Student: The target is a bacterial DUF1902 domain-containing protein: MRTLKVQALWDGEAGVWVAESDDVPGLATEAATLEELLAKLAVMVPELLEENGVALELPVELRLEATRPLVFS

The starting nanobody, numbered sequentially, is: QVQLVESGGGLVQAGGSLRLSCAASGSISSDNTMGWYRQAPGKQRELVATITSRGSTDYADSVKGRFTISRDNAKNTVYLQMNSLKPEDTAVYYCRHREFQGEELLSYWGQGTQVTVSS

Structure prediction before any mutation:
């Protein structure tokens, strides 16, 4: 099974998760929630890989790794 | 409906520079991604650079350090500054615009602008 790694980085000033990936060239997108981000990635990642001429053998999975600072009050 | 017009291509000697522009018009979502692809004759189209409406960028390895993508959101225009040009950069450069309409990803392409780098 081929795993595609995508990192979600929190941009606190913009209030969004910013997606980036070394496995998916040209991936640049963001969303306010991780659920929304994953929905965008599910559409964008296959399209980008096809456009980049990447031959994928199914099954393929997407690994979304998200990091956000914890705030303790 | 989005229309894209590229400009700034031309003939340049190796080591030179060019700046491409792509102006977007029509019904444009504020949450969009624009970028540049290129295609040499007889070859597959390849990614060059992308930029989101918020300014996040990504580059193909072959152009990192030489090309810079930027945008002017007030004009809905994206730019590609190409420095240290090489003969292998010769291609038709296409502007691309992507935006979500609900859950549907819409994608638009420009007509292309020729960049030719002579040795």

Tutor: Every structure and binding outcome here is a computed prediction, not a measurement.

Student: Binder D58 hydrogen-bonds to the target's G26 backbone, and binder R96 forms salt bridges with target E47 and E51. Is D58E+R96Y predicted to bind worse?

Tutor: No, about equally, so the start remains the incumbent. E58 sits near the target's like-charged E20, and Y96 finds no lasting partner. New contacts from binder Y37 and L105 may compensate.

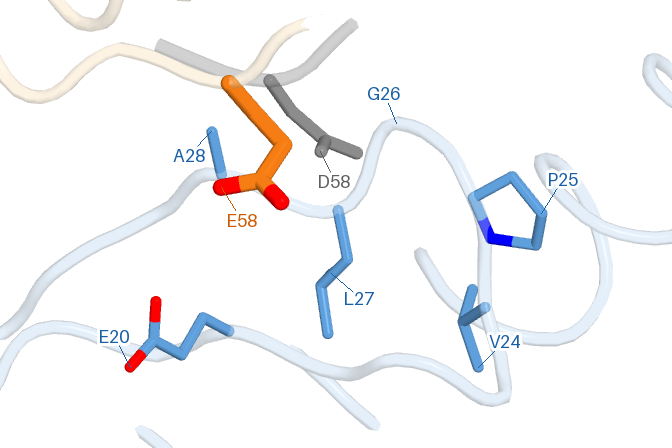
D58E near target E20 and G26, with old side chains gray, new ones orange and target residues blue. Only one of the repeated predictions is pictured each time, with dashes for its possible hydrogen bonds; the discussion ignores those that don't recur across predictions.

Student: Suppose D58Y+F100Y were present, changing that G26 contact and the ring against target K40, V43 and M44. Would predicted binding be poorer?

Tutor: No, about as good, and the incumbent stays. The candidate's placement is uncertain, so contacts cannot explain this.

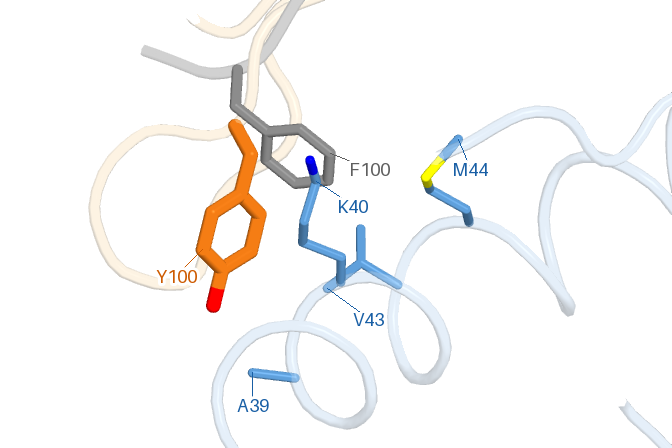
F100Y beside target K40, V43 and M44.

Student: T52 rests against target A28 and E30, while E103 grazes target V43. Is T52S+E103L worth synthesizing for tighter binding?

Tutor: Likely yes: predicted binding is far better, making it the incumbent. S52 hydrogen-bonds to E30, as does binder R54's backbone, while L103 still only grazes V43. A smaller residue may let CDR2 settle closer, and shedding an acid may suit this acidic target, but neither replacement is tested alone.

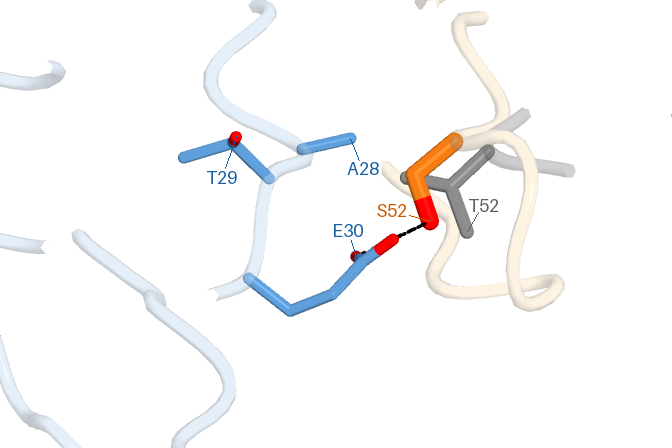
T52S beside target A28, T29 and E30.

Student: S52 bonds to target E30, and R98 pairs with target E47 and E51. Does S52H+R98N gain or lose predicted affinity?

Tutor: It loses a great deal, and no reliable pose emerges. Histidine may crowd position 52, though that is conjecture.

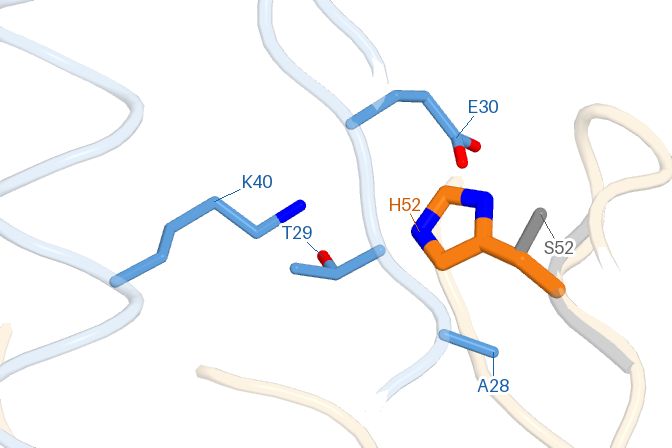
S52H overlaid on the earlier pose, near target A28 and E30.

Student: R54 pairs with target D11 and touches A14, V16 and E30; R96 pairs with target E47 and E51. Is R54Y+R96H predicted to bind more tightly than the incumbent?

Tutor: No, just as tightly, so it is not kept. Y54 hydrogen-bonds to D11 and also reaches target V18, while H96 gives up both salt bridges. A gain and a loss may cancel.

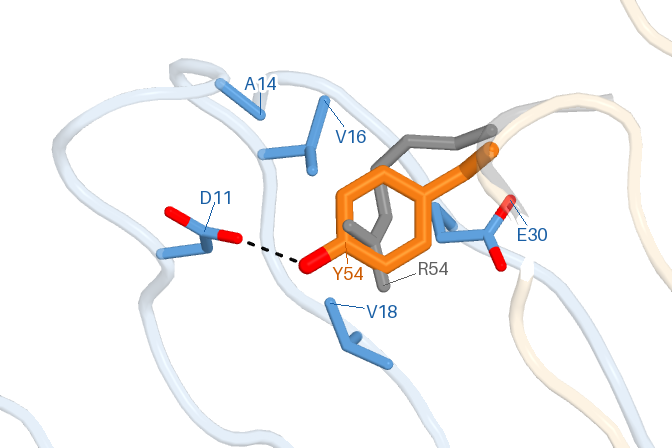
R54Y among target D11, A14, V16 and V18.

Student: Is predicted binding worse or better with R54Y+D58N, changing that same arginine and the aspartate bonded to target G26?

Tutor: Better, and both replacements enter the incumbent. Y54 again covers the target's A14, V16 and V18, a nonpolar patch that plausibly suits a ring. N58 bonds to the backbone of both G26 and L27; unlike aspartate, its amide can donate hydrogen bonds.

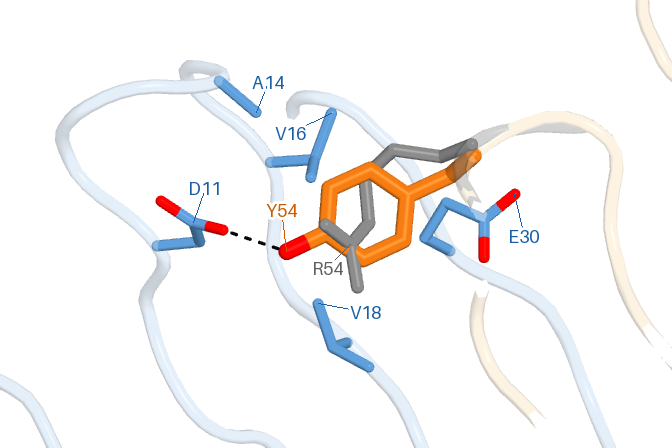
R54Y beside target D11, V16, V18 and E30.

Student: S56 touches target A28 and bonds to E30, while N58 holds the target's G26 and L27 backbone. Is S56G+N58L expected to bind worse?

Tutor: Yes, far worse, with no dependable placement. Both replacements remove hydrogen-bonding side chains, which may unmoor CDR2.

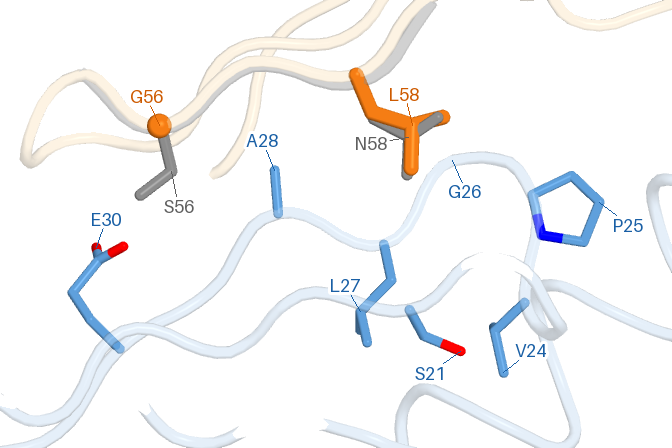
S56G+N58L overlaid on the earlier pose, near target G26, L27 and E30.

Student: Suppose F100R+L103P were present, where F100 lies against target K40, V43 and M44 and L103 brushes V43. Would the model give a poorer binder?

Tutor: Yes, a much poorer one, whose pose is unresolved. Arginine may clash with K40's positive charge, and proline could distort CDR3.

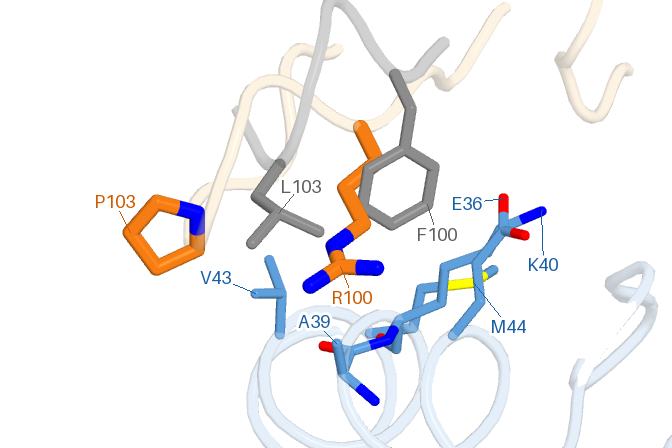
F100R+L103P overlaid on the earlier pose, near target K40, V43 and M44.

Student: S52 bonds to target E30, and Y54 covers the patch around target V16. Is S52T+Y54R worth making for tighter binding?

Tutor: No, it is predicted to bind far worse. Both restored residues contact E30, but R54 misses target D11 and V18, and binder R98 and S107 lose links to target E51 and E47. The pair may seat the whole binder less well.

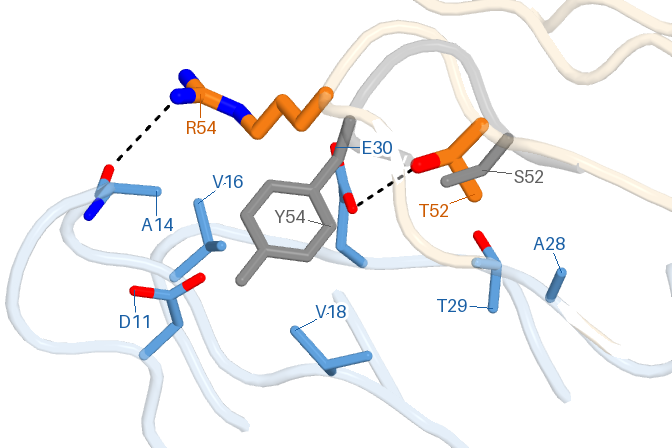
S52T+Y54R near target V16, A28 and E30.

Student: F100 and L105 both touch target V43 and M44, with L105 also reaching E47. Does F100I+L105D gain or lose computed affinity?

Tutor: It loses affinity. I100 keeps phenylalanine's partners, but D105 retains only V43. An acid probably fits poorly between nonpolar helix residues and E47.

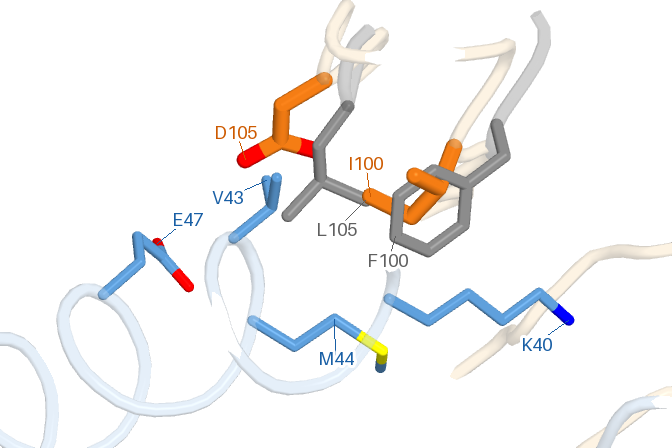
F100I+L105D against target V43, M44 and E47.

Student: N58K+L105I changes the amide holding target G26 and L27, and that same leucine. Is it predicted to bind more tightly?

Tutor: No, far less tightly. K58 bonds to the target's S21 backbone instead, and I105 loses M44 and E47. Either change could be responsible.

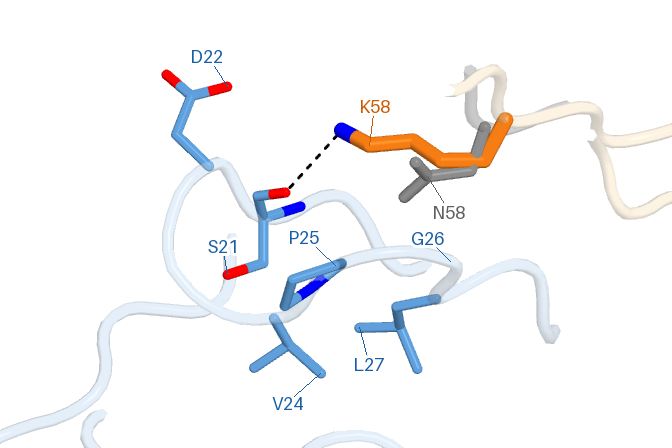
N58K near target S21, G26 and L27.

Student: S52 bonds to target E30, and F100 meets target K40, V43 and M44. Is modelled binding worse or better with S52A+F100L?

Tutor: Far worse. A52 lacks the hydroxyl for E30, and both L100 and binder L105 miss M44. Weakening two sites together likely explains the drop.

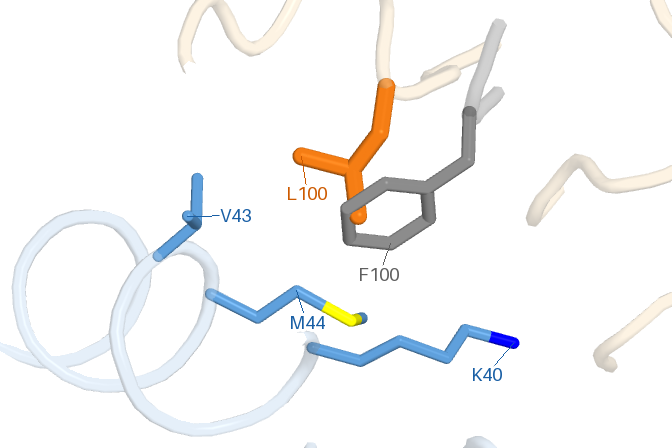
F100L beside target K40, V43 and M44.

Student: With N58 bonded to target G26 and L27, and L105 against the target's helix, is N58L+L105I predicted to bind worse?

Tutor: Yes, far worse. This time I105 keeps all of leucine's partners, while L58 touches G26 without hydrogen bonding. That points toward the lost backbone bonds, without proving it.

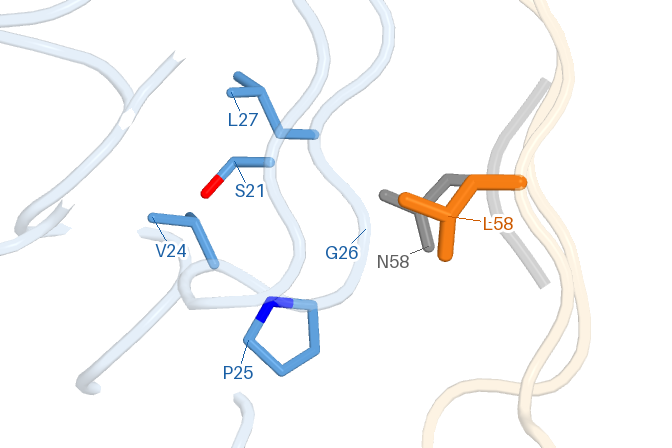
N58L beside target G26 and L27.

Student: Suppose S53W+R98L were present. S53 has no consistent partner, and R98 pairs with target E47 and E51. Would predicted binding be poorer?

Tutor: No, better, and this becomes the incumbent. W53 bonds to target E30 through its own backbone, and L98 lightly contacts target M44, E47 and L48. Binder T33 and Y37 gain contacts, so improved seating may outweigh the lost salt bridges. The credit cannot be divided.

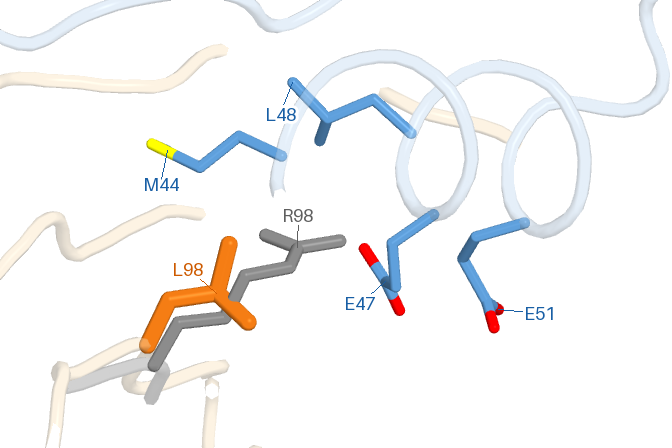
R98L near target M44, E47, L48 and E51.

Student: N58 still holds target G26 and L27, while L106 has no regular contact. Is N58D+L106E worth synthesizing?

Tutor: Probably not; predicted binding looks unchanged, and the incumbent stands. D58 keeps the G26 bond but loses L27, and E106 finds no partner. The L27 bond seems dispensable here.

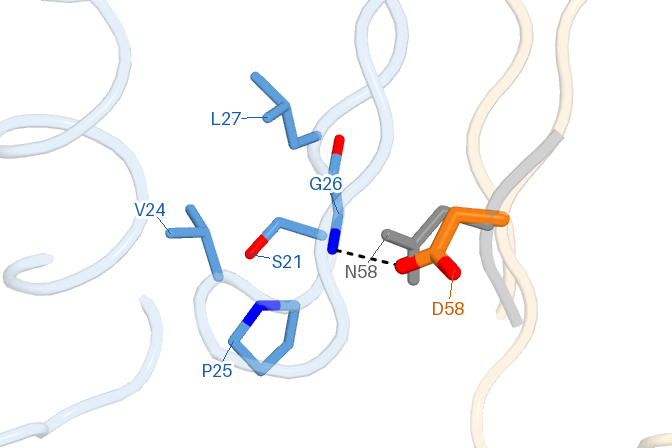
N58D beside target G26 and L27.

Student: L98 skims target M44, E47 and L48, and L105 meets target V43, M44 and E47. Does L98Y+L105F gain or lose predicted affinity?

Tutor: It loses affinity, although Y98 bonds to the target's G26 and A28 backbone and F105 keeps leucine's partners. Binder T33, Y37 and R45 lose contacts, so the extra bulk may disturb the fit.

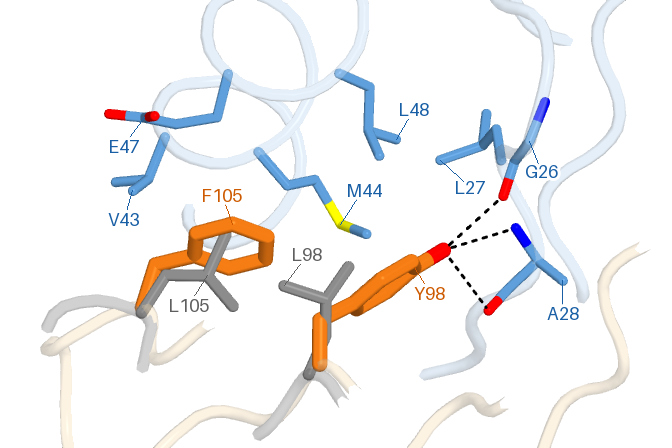
L98Y+L105F near target G26, A28, V43 and M44.

Student: W53's backbone bonds to target E30, and Y54 now touches target A14, V16 and E30. Is W53L+Y54W computed to bind more tightly?

Tutor: No, less tightly. L53 loses that bond and W54 loses V16, suggesting that the larger ring fits this patch less well.

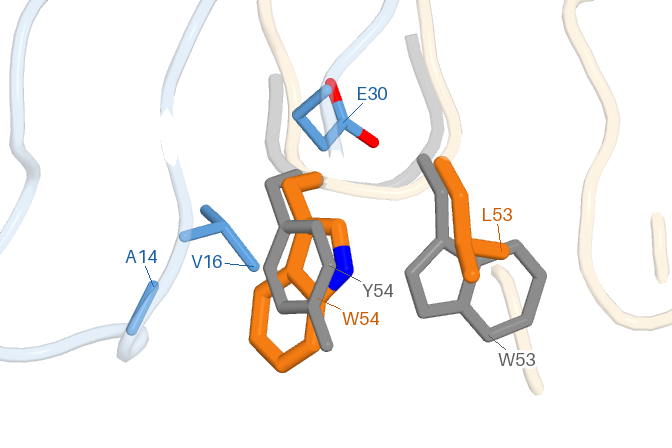
W53L+Y54W beside target A14, V16 and E30.

Student: N58 bonds to target G26 and L27, while R96 pairs with target E47 and touches E51. Is predicted binding worse or better with N58Q+R96W?

Tutor: Far worse. Q58 keeps both bonds and adds target S21, but W96 trades the salt bridge for contact with target L48. The binder shifts and W53 loses its E30 bond, perhaps because the larger side chains displace it.

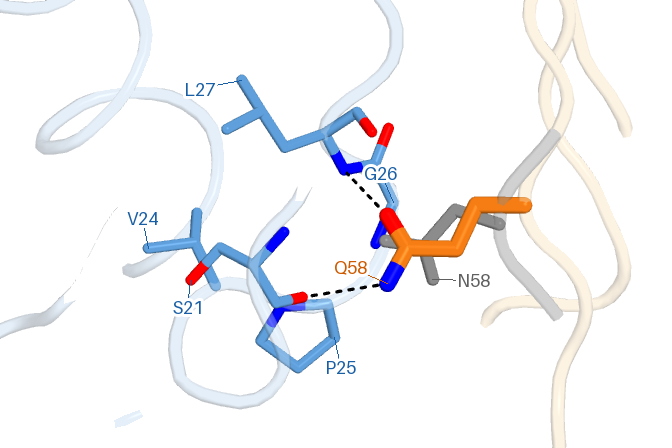
N58Q near target S21, G26 and L27.

Student: Which design comes out best, and what does this target want?

Tutor: The best carries T52S+S53W+R54Y+D58N+R98L+E103L, with a confidently modelled interface and far better predicted binding than the start: QVQLVESGGGLVQAGGSLRLSCAASGSISSDNTMGWYRQAPGKQRELVATISWYGSTNYADSVKGRFTISRDNAKNTVYLQMNSLKPEDTAVYYCRHLEFQGLELLSYWGQGTQVTVSS

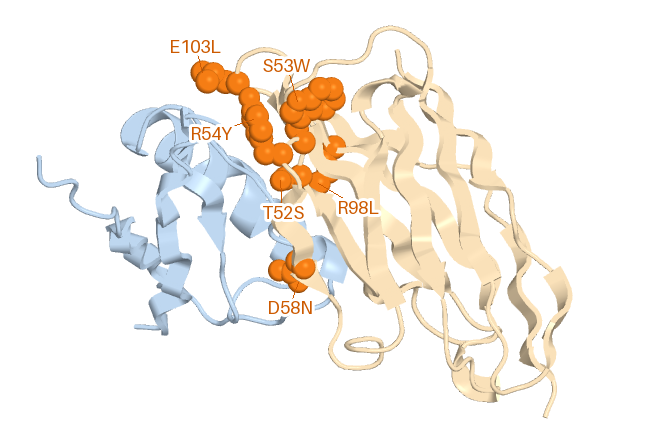
The final complex, with target pale blue, binder pale orange and changed side chains as orange spheres.

Tutor: Replacements come in pairs, so individual preferences are inferences. Along the target's G26 to E30 loop, the predictions favor hydrogen bonding from binder T33, T50, a small serine at 52 and a short asparagine or aspartate at 58. They favor tryptophan at 53 and tyrosine at 54, the latter covering target A14 and V16.

Against the target's helix, they favor nonpolar F100 and L105 over V43 and M44, with leucine accepted at 98. Binder D31, R45 and R96 supply opposite charges to target K40, E51 and E47, though not every salt bridge appears necessary.

They caution against removing the hydroxyl at 52, leucine or lysine at 58, charges at 100 or 105, and extra bulk at 98 and 105 together. Added contacts appear to help only when the rest of the interface stays well seated.